# Fitting a nanobody to a HotDog ACOT-type domain

This site on a HotDog ACOT-type domain-containing protein poses a mixed chemical problem. Its strands carry largely hydrophobic side chains, while nearby loops and a helix present several charged ones. A binder has to cover greasy surface without stripping polar groups of water and leaving them unpaired.

Target sequence: MWWDSRRVSARSIVREMSEPRSSEPVVLLNEVFPGDTNALDTLFGGRLMSIMDTAAGMAASQFAHNEFVTVSVDALKFKRPAYQGDVIRTIATVVWTSRRTVGVLVRSCRMTRSNWDPEEICSGFFFMVAIDDSMRPVEVPQFNPTSEEQKELWNSAQRARDAMR

Starting nanobody (VHH) sequence: EVQLVESGGGLVQPGRSLTLSCAASGFTVSNYQMGWYRQAPGKQRELVAAILGRLIYYADSVKGRFTISRDNAKNSIYLQMNSLRPEDTALYYCAATKLGLDFEEEYWGQGTQVTVSS

Predicted complex (target, then binder):
């Protein structure tokens, strides 16, 4: 028996195991520094991917209280560049689960310090497998979508997963 | 093609040290869960130590005595074994695991013998 299967956080202990887990979004804010950009002051895609992966891992860990490994990233849509001096707001939301995997929708936007109107720069689904202390895959709590928006996001994540096959 | 080649085993006296090496080819060790397993005669194979990114695991029987490390430039992992005991006598295997959505890739080396005896 996994020791934490029955002893999640104190708040989680009072929940029935069959109830849907809530997935509170994780929000990160990052500034784009000169070291993060190429000669045209455009944010490196690899740095953006690292920011998004960090947010996804935090969202998954908040949901299941495990360590997670990113096993795939899918439906990645690069919409526009970001530049030195921009603020990047990244929002990561658990939208999908399977037996041992959590699907996280991650969306990043750029904003300038003089204008806080967000412009989406990238979005994608990050699929994360939960592992125990021995680095073996373990089961995760199941996310059960209830709103129409959640059901649409679940279906989108499922299609992204299926396309990877 | 994937290969894992262990080396550094041998016969040593109790209390001495050995360093095991595992050279990998056909994949990048930093992208895999890398581990050392051992199998003593008549016993089941057991996980000794593992490394994945910054995460490190040790079995209780070796904590404080063994250290796993990874050298990405040499595409290799190592097991520093200090204060060796007769109970550490086993065939030591290097293994690589990569997790997928619904599957695991798993590769094994041929093993290197460690014998701790007076």
């Amino acid at each position: 028996m996994w020791w934490d299967s029955r002893r999640v956080s104190a708040r989680s202990i009072v929940r029935e195991m069959s109830e849907p887990r809530s997935s509170e979004p994780v929000v990160l804010l990052n500034e784009v520094f000169p070291g993060d950009t190429n000669a045209l002051d455009t944010l490196f895609g690899g740095r953006l991917m690292s920011i998004m992966d960090t947010a996804a891992g935090m969202a998954a860990s908040q949901f299941a209280h495990n360590e997670f490994v990113t096993v795939s990233v899918d439906a990645l849509k690069f919409k526009r560049p970001a530049y030195q001096g921009d603020v990047i707001r990244t929002i990561a939301t658990v939208v999908w689960t399977s037996r041992r995997t959590v699907g996280v929708l991650v969306r990043s936007c750029r904003m300038t310090r003089s204008n806080w109107d967000p412009e989406e720069i990238c979005s994608g689904f990050f699929f994360m497998v939960a592992i125990d202390d021995s680095m073996r895959p373990v089961e995760v709590p199941q996310f059960n979508p209830t709103s129409e928006e959640q059901k649409e996001l679940w279906n989108s994540a499922q299609r992204a997963r299926d396309a990877m096959r | 093609e994937v290969q894992l080649v262990e080396s550094g085993g041998g016969l040593v006296q109790p209390g001495r040290s050995l360093t095991l090496s595992c050279a990998a080819s056909g994949f990048t060790v930093s992208n895999y869960q890398m581990g050392w397993y051992r199998q003593a005669p008549g016993k089941q194979r057991e996980l000794v130590a593992a490394i994945l990114g910054r995460l490190i695991y040790y079995a209780d029987s070796v904590k404080g005595r063994f250290t796993i490390s990874r050298d990405n430039a040499k595409n290799s992992i190592y097991l520093q074994m200090n204060s060796l005991r007769p109970e550490d006598t086993a065939l030591y295997y290097c293994a690589a695991t990569k997790l997928g959505l619904d599957f695991e890739e798993e590769y094994w080396g041929q093993g290197t013998q460690v014998t701790v005896s007076s």

Numbering runs sequentially along each chain, not by an antibody scheme. However plausible they look, the structures and binding effects here are computed, not measured. Each mutant is made from the baseline, the best design so far, and compared with it.

## Position 55 in CDR2

Is L55→S a gain or a loss for binding?

Prediction: Seemingly a large loss. The binder's L55 rests against target E67, whereas the serine mutant has no reliably modelled pose. A small polar side chain may be unable to supply leucine's packing.

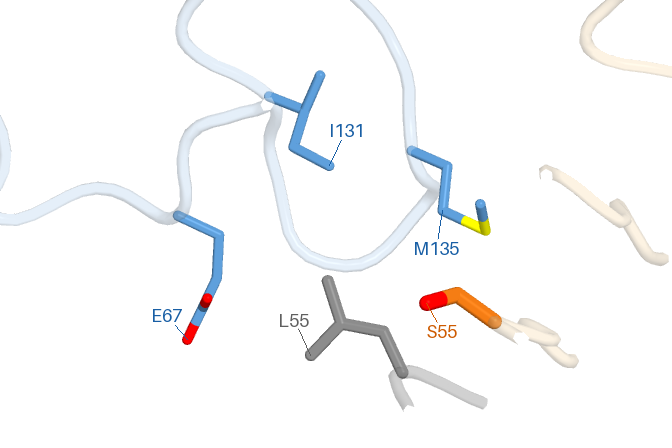
L55→S near target E67, I131 and M135, with the old side chain in gray, the new one in orange and target residues in blue. These views use one predicted model apiece and draw its polar contacts as dashes; a bond that most other predictions lack is treated as absent in the text.

Should you expect L55→Y to leave binding intact, or change it?

Prediction: Change it, much for the worse. Tyrosine offers ample surface in place of the leucine beside target E67, yet no convincing complex emerges. Its rigid ring may be too large for the space.

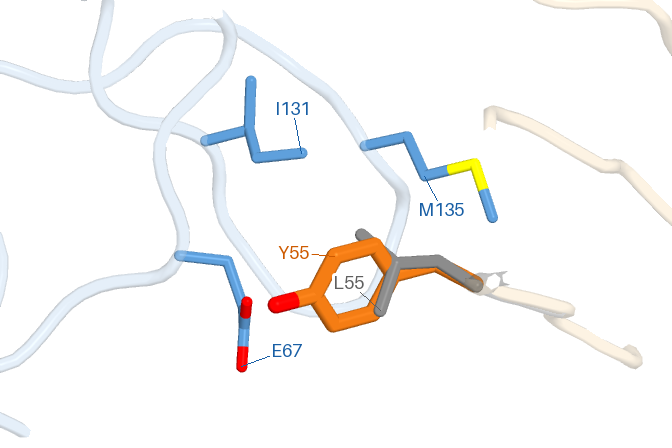
L55→Y, laid onto the baseline's pose, with target E67, I131 and M135.

How does L55→I stack up against the baseline?

Prediction: Far behind it. Isoleucine matches the size and greasiness of the leucine that meets target E67, but branches closer to the backbone, and the pose is again uncertain. Together these replacements suggest that leucine's particular shape matters, and L55 stays.

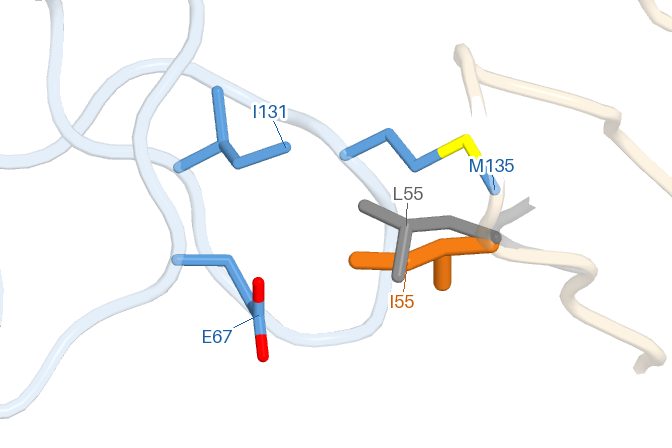
L55→I with target E67, I131 and M135.

## CDR3 along the target's arginines and strands

Would you call E104→D a gain or a loss?

Prediction: Seemingly a gain. Either acid forms a salt bridge with target R100, but aspartate is one methylene shorter. Elsewhere, binder L99 gains contact with target V69 and binder L101 gains a backbone hydrogen bond to target T101, while binder L52 leaves target M135. The shorter link may seat CDR3 more closely. D104 enters the baseline.

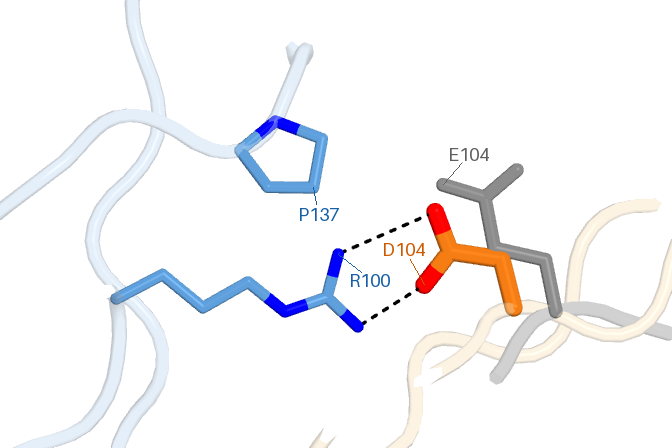
E104→D with target R100 and P137.

Does L101→I leave binding as it is, or change it?

Prediction: It changes it for the better. The binder's leucine touches target V71 and F127, with a backbone hydrogen bond to target T101. Isoleucine gives up V71 but lies against target W96, T101, F127 and R161, and makes backbone hydrogen bonds to both R100 and T101. Its branching may suit this partly aromatic patch and favor an extended backbone. I101 is carried forward alongside D104.

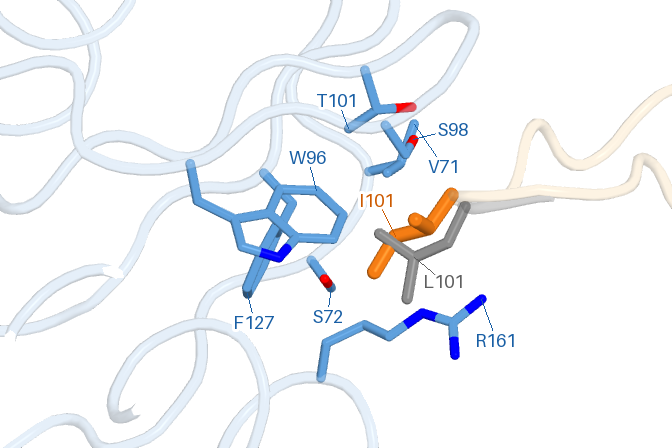
L101→I with target V71, W96, T101, F127 and R161.

Where does F103→D stand against the baseline?

Prediction: Roughly level. Both residues make a backbone hydrogen bond to target R100, and binder Y57 picks up contact with target D133 in the mutant. An interaction through the main chain may explain why such different side chains serve equally well. The baseline keeps F103.

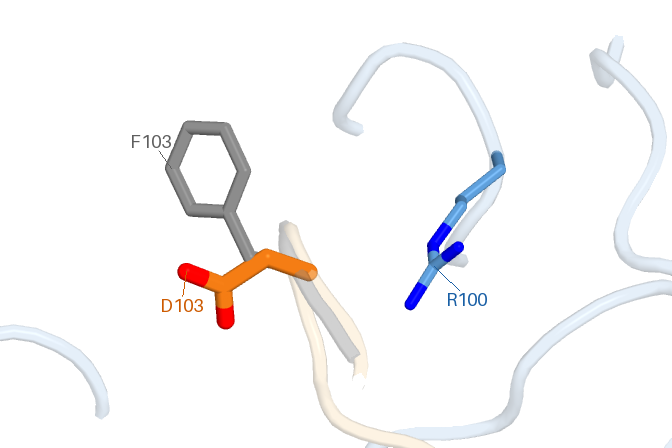
F103→D with target R100.

## Around the target loop bearing M135

Does Y57→I amount to a gain or a loss?

Prediction: Apparently a loss. The binder's tyrosine lies against target S134, while isoleucine touches both S134 and M135, so the contacts alone do not explain the decline. Perhaps a flat ring covers this loop better. Y57 remains.

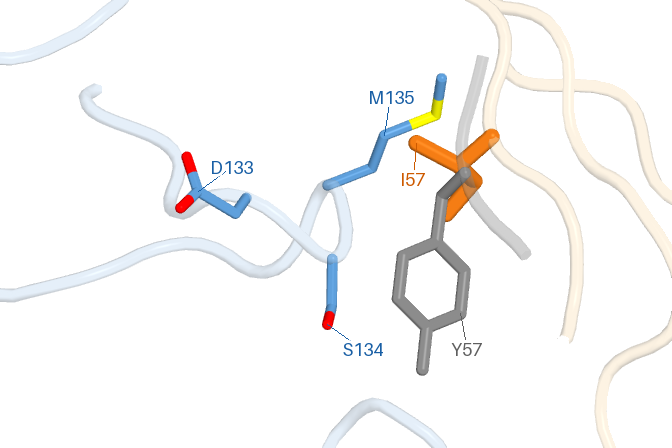
Y57→I with target D133, S134 and M135.

Should Q33→R preserve binding, or shift it?

Prediction: Shift it, for the better. In CDR1, glutamine simply leans on target M135. Arginine keeps that contact and adds a hydrogen bond to the M135 backbone. Its long, flexible chain plausibly follows the methionine while bringing a donor to the carbonyl oxygen. R33 joins I101 and D104 in the baseline.

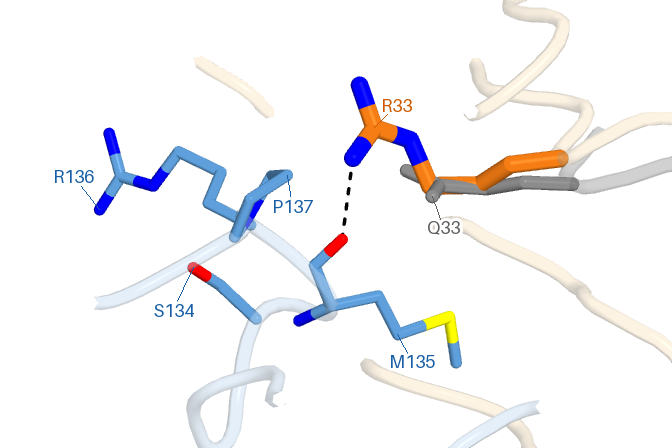
Q33→R with target S134, M135, R136 and P137.

How does R33→F compare with this baseline?

Prediction: Far behind it. Where arginine both touches and hydrogen-bonds to target M135, the phenylalanine mutant cannot be placed with confidence. Aromatic rings often pair well with methionine, but this one lacks a donor and may be too rigid to fit.

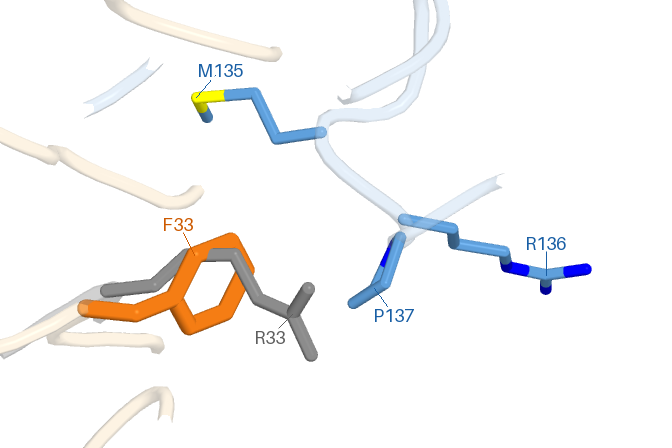
R33→F with target M135, R136 and P137.

Is L99→N, in your view, a gain or a loss?

Prediction: Seemingly a heavy loss. In CDR3, L99 sits against target P137, a pairing of nonpolar side chains. With asparagine, no dependable pose is found. Burying a polar amide there probably costs hydration with little in return, and L99 is retained.

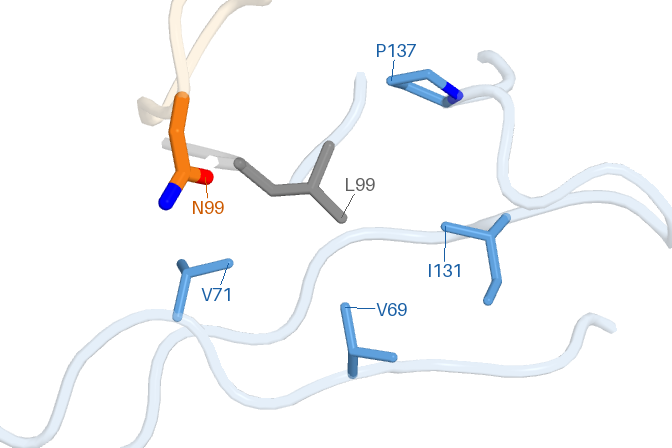
L99→N with target V69, V71, I131 and P137.

Would R33→Y leave binding intact, or alter it?

Prediction: Alter it, sharply for the worse. Tyrosine still touches target M135, but hydrogen-bonds to the backbone of target S134 instead of M135, and binder A50 loses its contact with M135. A donor alone therefore seems insufficient. Both rings tried here may fit the loop less well than flexible arginine, which stays.

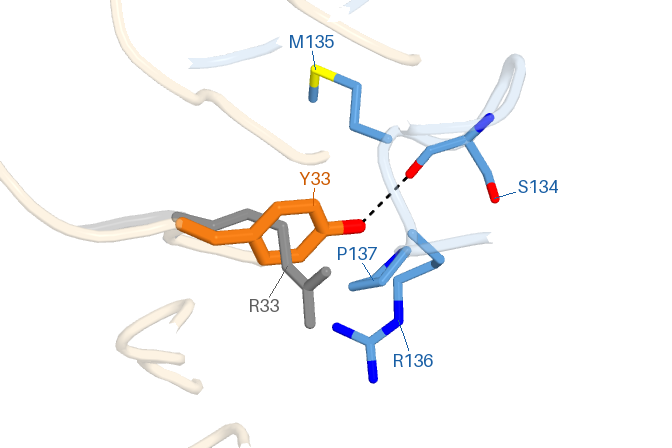
R33→Y with target S134, M135, R136 and P137.

## The acidic positions of CDR3

How does D104→W measure up to the baseline?

Prediction: Behind it. Tryptophan lies against target R100 but cannot form aspartate's salt bridge, and binder G100, I101 and F103 all lose their backbone hydrogen bonds to that arginine. Binder R33 gains a hydrogen bond to the backbone of target S134, and binder L52 meets target M135, apparently without making up the difference. The acid may hold R100 in position for the rest of CDR3. D104 is kept.

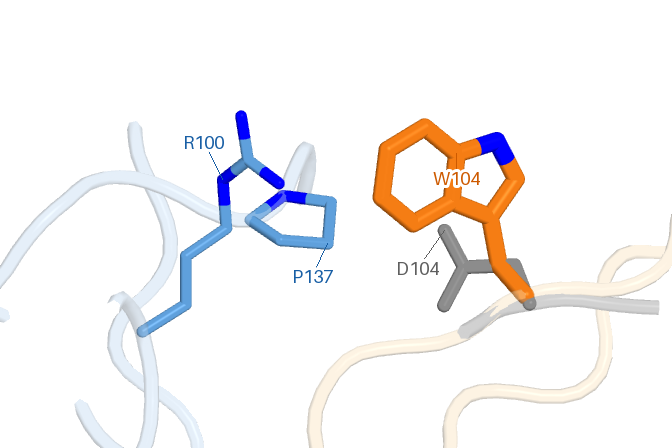
D104→W with target R100 and P137.

Is binding likely to gain or lose from D102→W?

Prediction: Lose, by a wide margin. The binder's aspartate hydrogen-bonds to target S98 and forms salt bridges with target R161 and R165. Tryptophan offers only packing, against target W96, S98 and R161. Binder A50 and L55 also part from target M135, and binder I101 loses its backbone hydrogen bond to target R100. Extra surface seems a poor substitute for charge pairing.

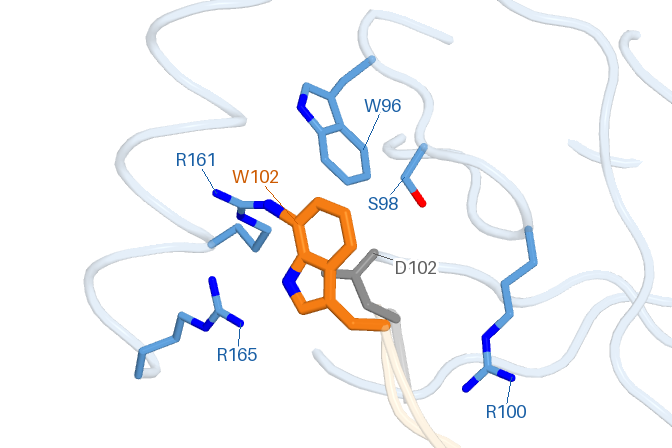
D102→W with target W96, S98, R100, R161 and R165.

Should you expect binding to hold steady with D102→Y, or to change?

Prediction: To change, greatly for the worse. Tyrosine touches target S98 and R161 and hydrogen-bonds to R161, but aspartate's salt bridges are gone. Binder L55 loses target M135, while binder I101 loses both its backbone bond to target R100 and its contact with target M164. Both aromatic replacements remove charge and add bulk, so either change could be responsible. D102 stays.

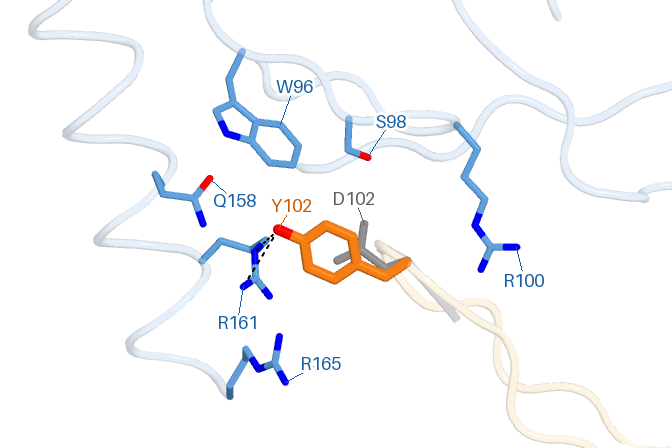
D102→Y with target S98, R100, R161 and R165.

## Position 56 in CDR2

How does I56→V stack up against the baseline?

Prediction: Roughly level. Isoleucine and valine each only graze target M135, so trimming one carbon probably leaves the interface much as it is. The baseline retains I56.

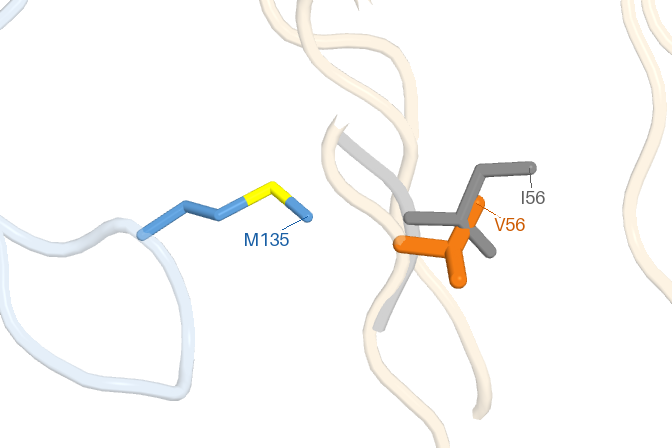
I56→V with target M135.

## The whole interface

The best design overall carries Q33→R/L101→I/E104→D. It is predicted to bind far better than the start, and its interface is modelled with confidence.

Final sequence: EVQLVESGGGLVQPGRSLTLSCAASGFTVSNYRMGWYRQAPGKQRELVAAILGRLIYYADSVKGRFTISRDNAKNSIYLQMNSLRPEDTALYYCAATKLGIDFDEEYWGQGTQVTVSS

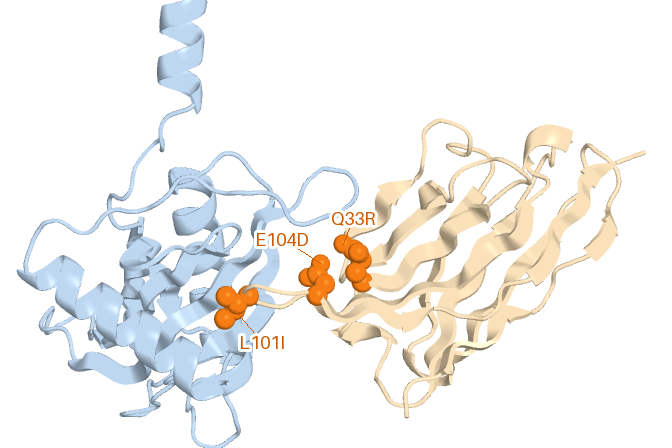
The whole final complex, with the target in pale blue, the binder in pale orange and the side chains that differ from the start as orange spheres.

Along CDR3, the predictions favor compact acids facing the target's arginines: binder D102 for R161 and R165, and binder D104 for R100. They also favor aliphatic side chains, with binder I101 against target W96, F127 and M164, and binder L99 against target P137. Backbone hydrogen bonds to target R100 and T101 complete this side of the interface.

At the target's S134 and M135, the predictions favor a flexible donor, arginine, at binder position 33, supported by leucine at 55 and tyrosine at 57. Binder positions 56 and 103 each tolerate the one replacement tried. The choices to avoid, on these predictions, are aromatic rings at 33, 102 and 104, a polar amide at 99, isoleucine at 57, and departures from leucine at 55, even to its isomer.